Student: The target is a MarR family transcriptional regulator from Hyphomicrobiales: MRSEDMKRTMTPGGEAAGKLIYEVLRLHGRLIAAGDALMADLGLSSARWQVLGTVAASGRPLTVPDLSRILGQSRQSLQRLVNEMVGDGLLRFTDNPGHRRSPFVEPTEAGRLLHVEVEARRIPWTEGIASRLGDVDTLAAVRTLARLRAVLERG

The starting design is a 69-residue minibinder: MSELEKELKELEAEIEEASGSLSPKDRERLEKIIKRHYKNNSDNPEFIIEIFKKFLEVLLEAKERKEEE

The predicted pose of the binder on its target:
């Protein structure tokens, strides 16, 4: 008799957590594709859109390591992306006296103007999503997903 | 002319005036952005106004930074 197998029976909570994780994985590609399509004629990929929005909305200077923590992407990938956006005139590096090898990343005036246009597209898009979701407790879902992210960050 | 149309015309004039501090490339980019915003939101003038106020804020802050250099 395999007693250990019987003790590993999935609980309702474990089953629900598994469904949540699977749903997030299924959504990822669709969210990326939707963002790419929304910004296509601006030349902004979903990755560039997220960096621009994070830097533009921040109340403090951010470094590439900060962006990595916020966006959940590798520092190497983000450094390459930021370098490209600096070359395109959307971002700039500024001095970080505390950590000279990690300069601050700030938006240029062109970047700030482009971010306003991004918001102009995102707002109708998210309003349309909210309308189609109907009477769903979206904030509860946000809280659940944020707790999942925190659990994964501690593990 | 409606109240919204008056506000929109005034914002357009302020944006054009404030855009004088931009490079020619950035001014061209702004003009394209404004045309797209009008086209995409023609049935919602309040939203057009909301976004134009944000453009103006960016432009006025940029002008202030340049004048303080």
């Amino acid at each position: 008799m395999r007693s250990e197998d019987m003790k590993r029976t999935m609980t309702p909570g474990g089953e629900a957590a598994g469904k949540l994780i699977y749903e997030v994985l299924r959504l990822h590609g669709r969210l990326i594709a939707a963002g790419d399509a929304l910004m296509a004629d601006l030349g902004l990929s979903s990755a560039r859109w997220q960096v621009l929005g994070t830097v533009a909305a921040s109340g403090r200077p951010l470094t590439v390591p900060d962006l990595s923590r916020i966006l959940g992407q590798s520092r190497q990938s983000l450094q390459r992306l930021v370098n490209e956006m600096v070359g395109d005139g959307l971002l700039r590096f500024t001095d970080n006296p505390g950590h000279r090898r990690s300069p601050f990343v700030e938006p240029t005036e062109a970047g700030r103007l482009l971010h306003v246009e991004v918001e102009a597209r995102r707002i109708p898009w998210t309003e349309g999503i909210a309308s189609r979701l109907g009477d769903v407790d979206t904030l509860a879902a946000v809280r659940t997903l944020a707790r999942l992210r925190a659990v994964l960050e501690r593990g | 002319m409606s109240e919204l149309e008056k506000e929109l015309k005034e914002l357009e004039a302020e944006i054009e005036e404030a855009s004088g501090s931009l490079s020619p490339k950035d001014r061209e980019r702004l003009e394209k952005i404004i045309k797209r915003h009008y086209k995409n939101n023609s049935d919602n003038p309040e939203f057009i106004i909301e976004i134009f106020k944000k453009f103006l804020e960016v432009l006025l802050e940029a002008k202030e930074r340049k004048e303080e250099e």

Where do they meet?

Tutor: Mostly along a target helix, from E109 to P124, where nonpolar L113, V116 and A120 lie among charged residues. The binder's third helix rests against it, while the second reaches the target's E117 and D41. All structures and binding effects here are computational predictions, with no experimental measurements behind them. Each candidate is compared with the template, the best design so far.

Student: Is binding to the target preserved in the K54G candidate?

Tutor: No, it's predicted to be reduced. The binder's K54, in the third helix, lies against the target's V116, and with glycine there is no reliable bound structure. Glycine removes that side chain and tends to loosen helices, so either effect could contribute.

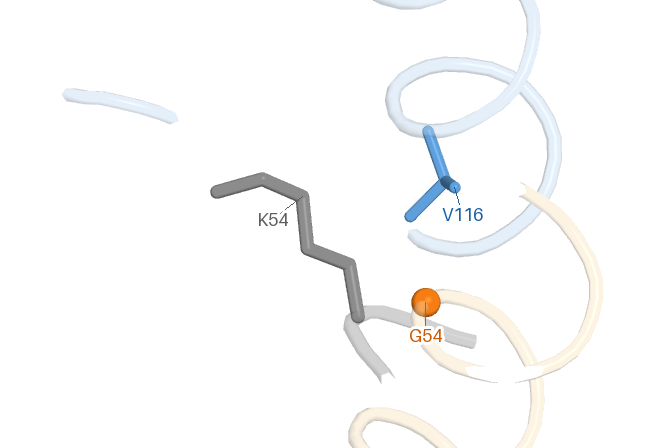
K54G beside the target's V116, with the old side chain gray, the new one orange and target residues blue. Throughout, dashed lines are the polar contacts of just the one model drawn; some don't hold up in repeat predictions, and the text doesn't count them.

Student: Verdict on A62R?

Tutor: Detrimental, by prediction. The binder's A62 touches the target's E109, so arginine might seem a natural partner, but the complex becomes uncertain. The positive charges already nearby, binder R65 and target R112, may make another unwelcome.

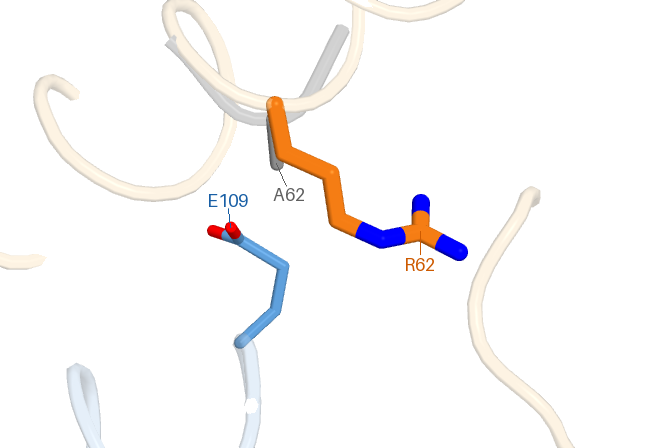
A62R near the target's E109.

Student: Before I put I51E on the order sheet, does it hurt binding?

Tutor: Yes, predicted binding suffers. The binder's I51 sits against the target's A120, and the glutamate version finds no convincing placement. An alanine methyl group offers a charge nothing to pair with, which probably makes this a costly place for one.

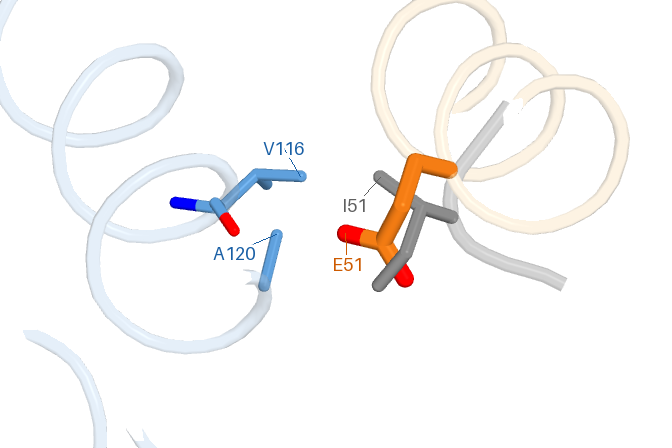
I51E with the target's V116 and A120.

Student: Does binding survive L59W?

Tutor: No, it's predicted to fall sharply. The binder's L59 meets the target's L113, leucine against leucine. With tryptophan, no dependable arrangement emerges, perhaps because the rigid double ring is too large for the space.

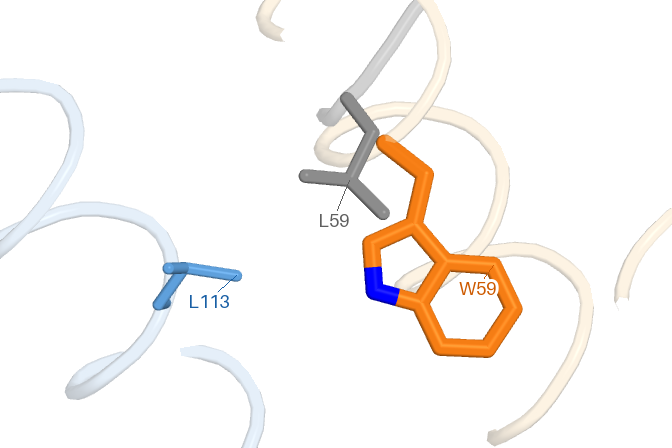
L59W beside the target's L113.

Student: What's the verdict on A62I?

Tutor: Neutral in the predictions, so the template stays. Isoleucine touches the target's E109 just as alanine does. Elsewhere, binder E61 gains a salt bridge to target R112 and binder F55 reaches target L113, but binder R65 loses its bridge to E109 and binder D26 comes near that like charge. These shifts may cancel out.

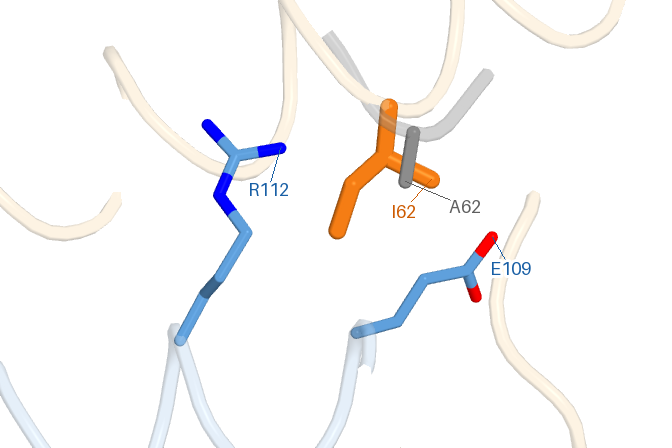
A62I with the target's E109 and R112.

Student: Would R36K hurt binding if I ordered it?

Tutor: No, it's predicted to help. In the second helix, binder R36 forms salt bridges with the target's D41 and E117 but sits close to its positive R121. Lysine gives up both bridges, escapes that repulsion, and rests on D41 with a hydrogen bond to its backbone.

Binder F47 loses target I123, but three other binder residues gain contacts: R29 hydrogen-bonds to the backbone of target D88, H37 hydrogen-bonds to target E117, and I33 reaches target L114. The benefit may come from this wider resettling. R36K enters the template.

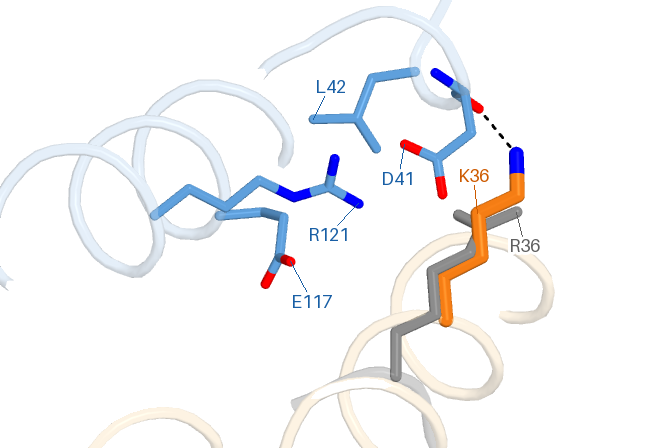
R36K among the target's D41, L42, E117 and R121.

Student: Is binding preserved with F47L?

Tutor: No, the predicted loss is large. The ring of binder F47, in the third helix, lies on the target's A120, whereas leucine only grazes target P124. Leucine is also hydrophobic, but it seems to lack the reach or flat face needed here.

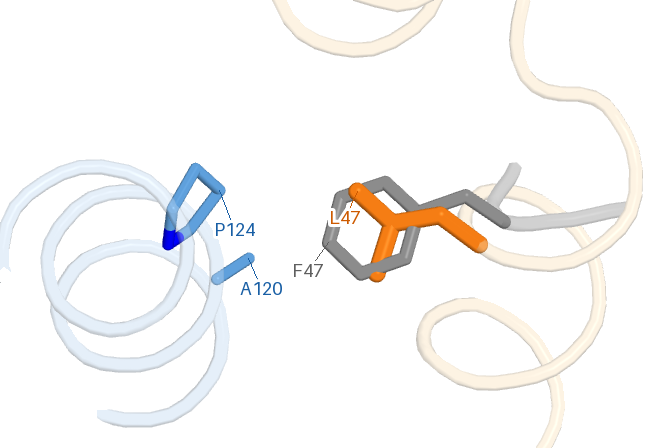
F47L with the target's A120 and P124.

Student: Your verdict on L59A?

Tutor: Strongly detrimental, as modelled. Alanine loses leucine's contact with target L113 and makes no lasting replacement. The binder's second helix also shifts its contacts: D26 meets L113 and K36 forms a salt bridge with target D41, but R29 and K36 lose their backbone hydrogen bonds and I33 leaves target L114. Since tryptophan also fares badly, position 59 appears to need a closely matched size.

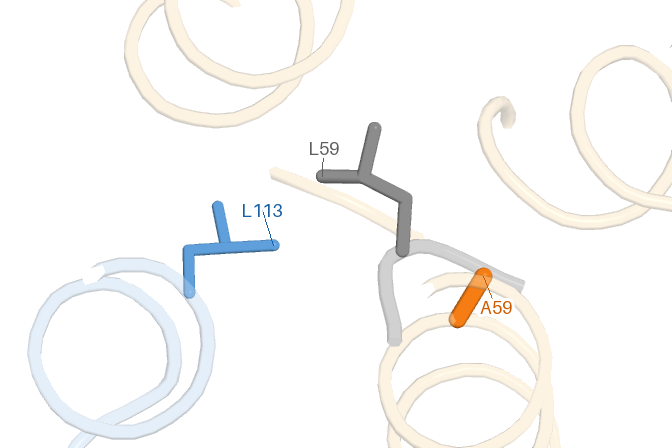
L59A beside the target's L113.

Student: Before I order I51V, does it hurt binding?

Tutor: No, it actually improves predicted binding. Valine keeps isoleucine's contact with the target's A120, so the contacts don't explain the gain. Unlike glutamate it stays nonpolar, and being one carbon shorter than isoleucine may ease the fit. I51V joins R36K in the template.

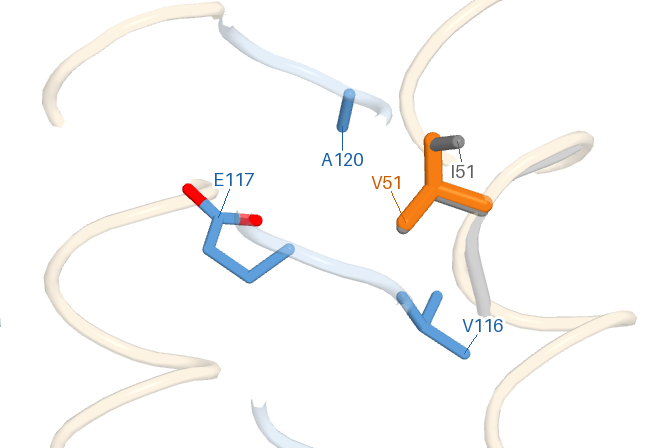
I51V with the target's V116, E117 and A120.

Student: Does the V58H candidate preserve binding?

Tutor: No, predicted binding is greatly reduced. Binder V58, in the third helix, nestles against the target's R112 and L113. With histidine the binder has no trustworthy position on the target. A larger, polar ring probably suits this spot poorly.

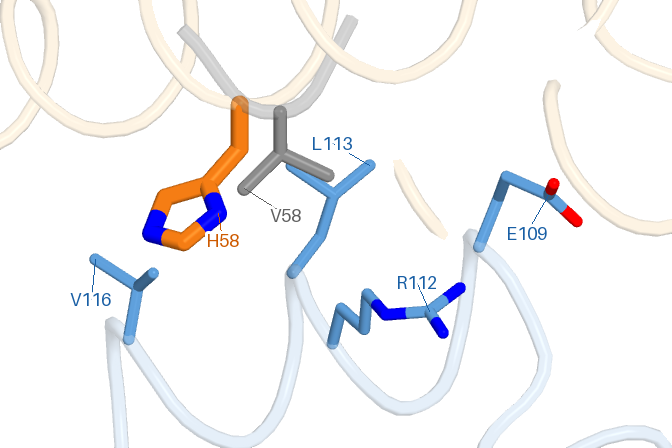
V58H among the target's E109, R112, L113 and V116.

Student: Verdict on K36L?

Tutor: Beneficial, by prediction. Leucine still lies against the target's D41, though it cannot make lysine's hydrogen bond to the backbone. That bond seems dispensable, and an uncharged side chain may sit more comfortably near the target's L42 and R121. The template now carries L36 and V51.

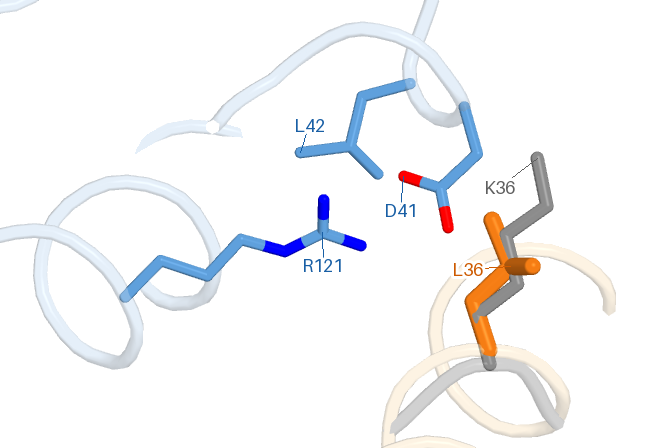
K36L with the target's D41, L42 and R121.

Student: If I33M goes on the order sheet, does binding suffer?

Tutor: Yes, it's expected to. Binder I33, in the second helix, contacts the target's L114 and E117. Methionine keeps L114 but trades E117 for L113, and binder R29 comes off target A110. The stiffer, branched isoleucine may hold this region in place better.

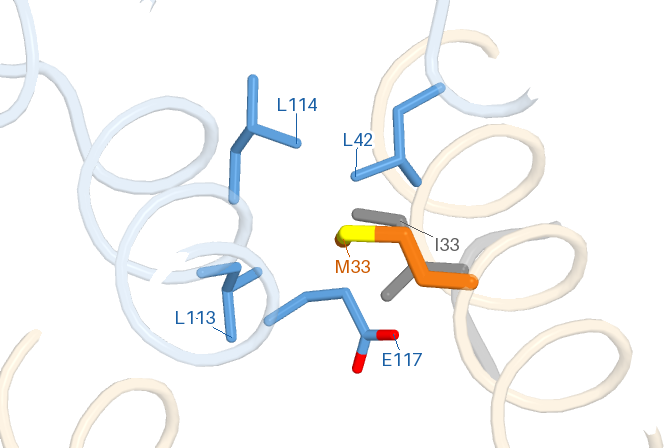
I33M among the target's L42, L113, L114 and E117.

Student: Is binding preserved with K32H?

Tutor: Yes, essentially preserved in the predictions. Lysine and histidine both merely brush the target's D41, so this second-helix position probably contributes little. The template keeps K32.

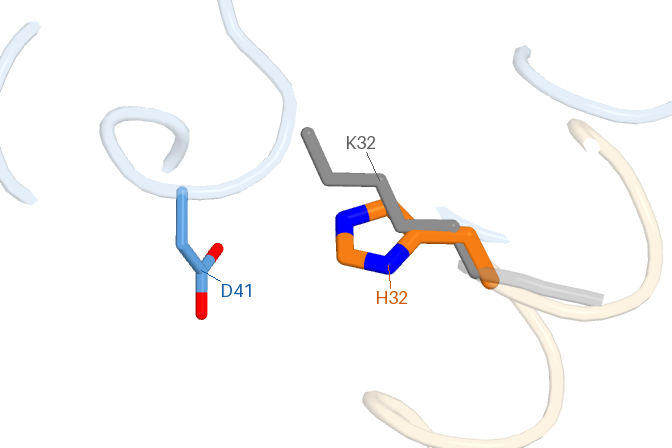
K32H near the target's D41.

Student: And the verdict on L36R?

Tutor: Heavily detrimental to predicted binding. Arginine keeps leucine's contact with target D41 and adds a hydrogen bond to its backbone, so the contacts alone don't account for the drop. It does agree with the earlier order at this position: leucine, then lysine, then arginine. A bulky positive group may be awkward so near target R121.

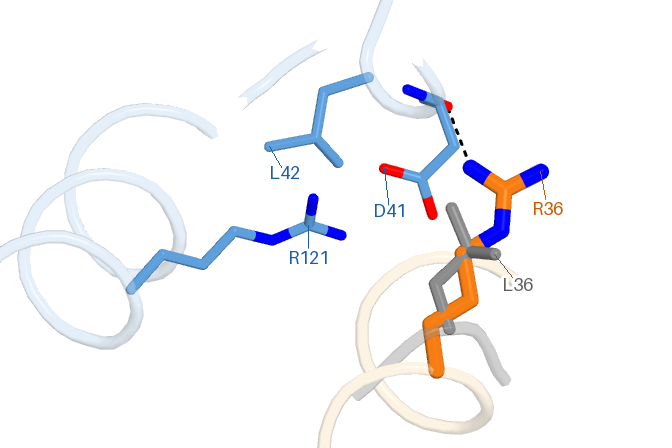
L36R with the target's D41, L42 and R121.

Student: Before ordering D26I, should I expect it to hurt binding?

Tutor: Yes, modelled binding weakens. Binder D26, in the second helix, hardly reaches the target's A110. Isoleucine makes firmer contact there, but binder R29 loses its hold on both A110 and target L90. The new contact appears to displace more useful ones.

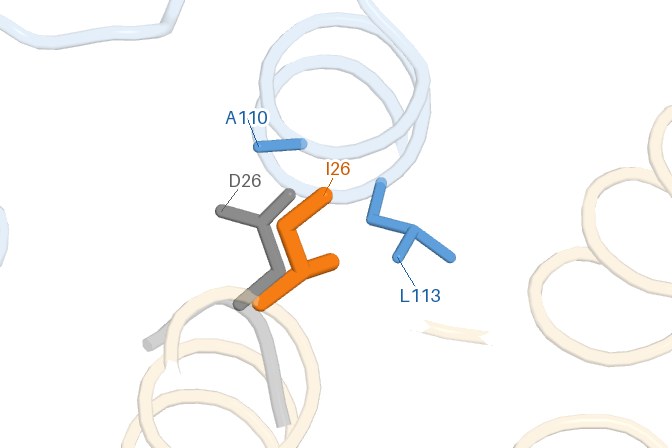
D26I with the target's A110 and L113.

Student: Does R29K preserve binding?

Tutor: No, it's predicted to be reduced. Binder R29 hydrogen-bonds to the backbone of target D88 while lying against target L90 and A110. Lysine keeps the charge and the bond but loses the other two contacts, which suggests that arginine's length and flat end matter.

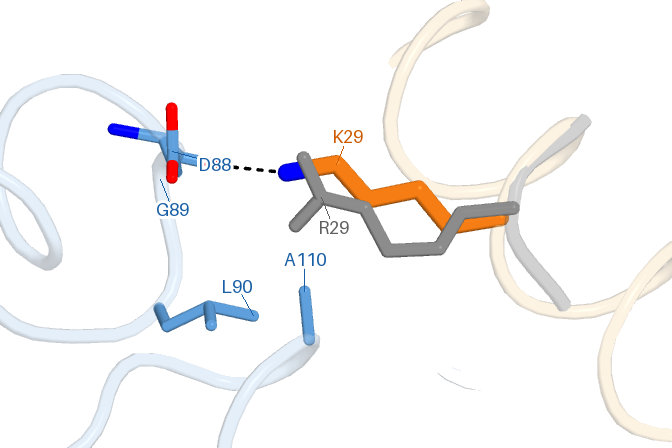
R29K among the target's D88, G89, L90 and A110.

Student: Verdict on V58M?

Tutor: Detrimental, with a large predicted loss. Valine sits firmly against the target's R112 and L113, while methionine only skims those two and V116. New contacts from binder F47 to target P124 and binder R65 to R112 don't compensate. Together with histidine, this suggests position 58 needs compactness, and that being nonpolar is not enough.

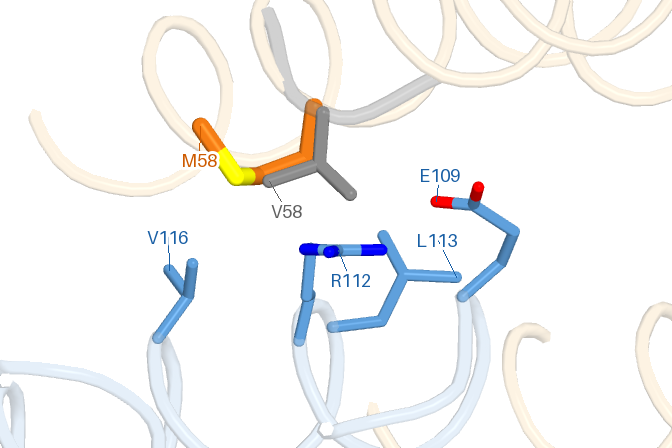
V58M among the target's E109, R112, L113 and V116.

Student: Would H37R hurt binding if it went on the order sheet?

Tutor: Yes, predicted binding suffers. Binder H37, in the second helix, rests on the target's E117 and hydrogen-bonds to it. Arginine makes a salt bridge instead but brings its charge close to target R121, and binder R29 loses target L90. Those costs probably outweigh the bridge.

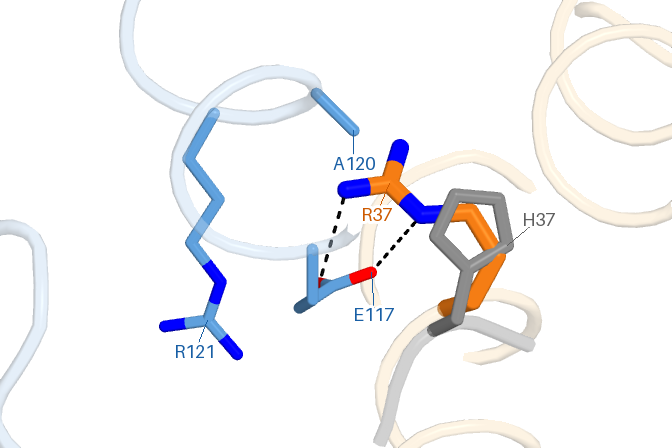
H37R with the target's E117, A120 and R121.

Student: So which design is best overall?

Tutor: The template carrying R36L and I51V relative to the start. Its predicted binding is far better than the starting design's, and its interface is modelled with confidence.

Its sequence is: MSELEKELKELEAEIEEASGSLSPKDRERLEKIIKLHYKNNSDNPEFIIEVFKKFLEVLLEAKERKEEE

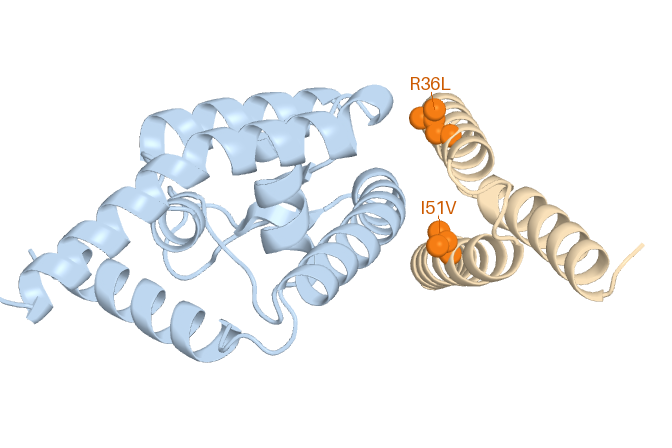
The whole final complex, with the target pale blue, the binder pale orange and the side chains that differ from the start as orange spheres.

Student: What does this target want from a binder?

Tutor: The predictions favor closely fitted side chains along the binder's third helix: aromatic F47 and small, nonpolar V51 on target A120, compact V58 on target R112 and L113, and medium-sized L59 on L113. Binder K54 and F55 cover target V116, though F55 is never varied.

On the second helix, they favor R29 reaching the target's D88 backbone, L90 and A110, branched I33 on target L114 and E117, uncharged L36 on target D41, and H37 hydrogen-bonded to E117. Binder position 32 tolerates histidine, and 62 tolerates isoleucine.

In the binder, they argue against glycine at 54, leucine at 47, glutamate at 51, larger residues at 58, big size changes at 59, and edits that dislodge R29. They also disfavor arginine at 36, 37 and 62, where the target's inviting acidic residues have arginines of its own close by.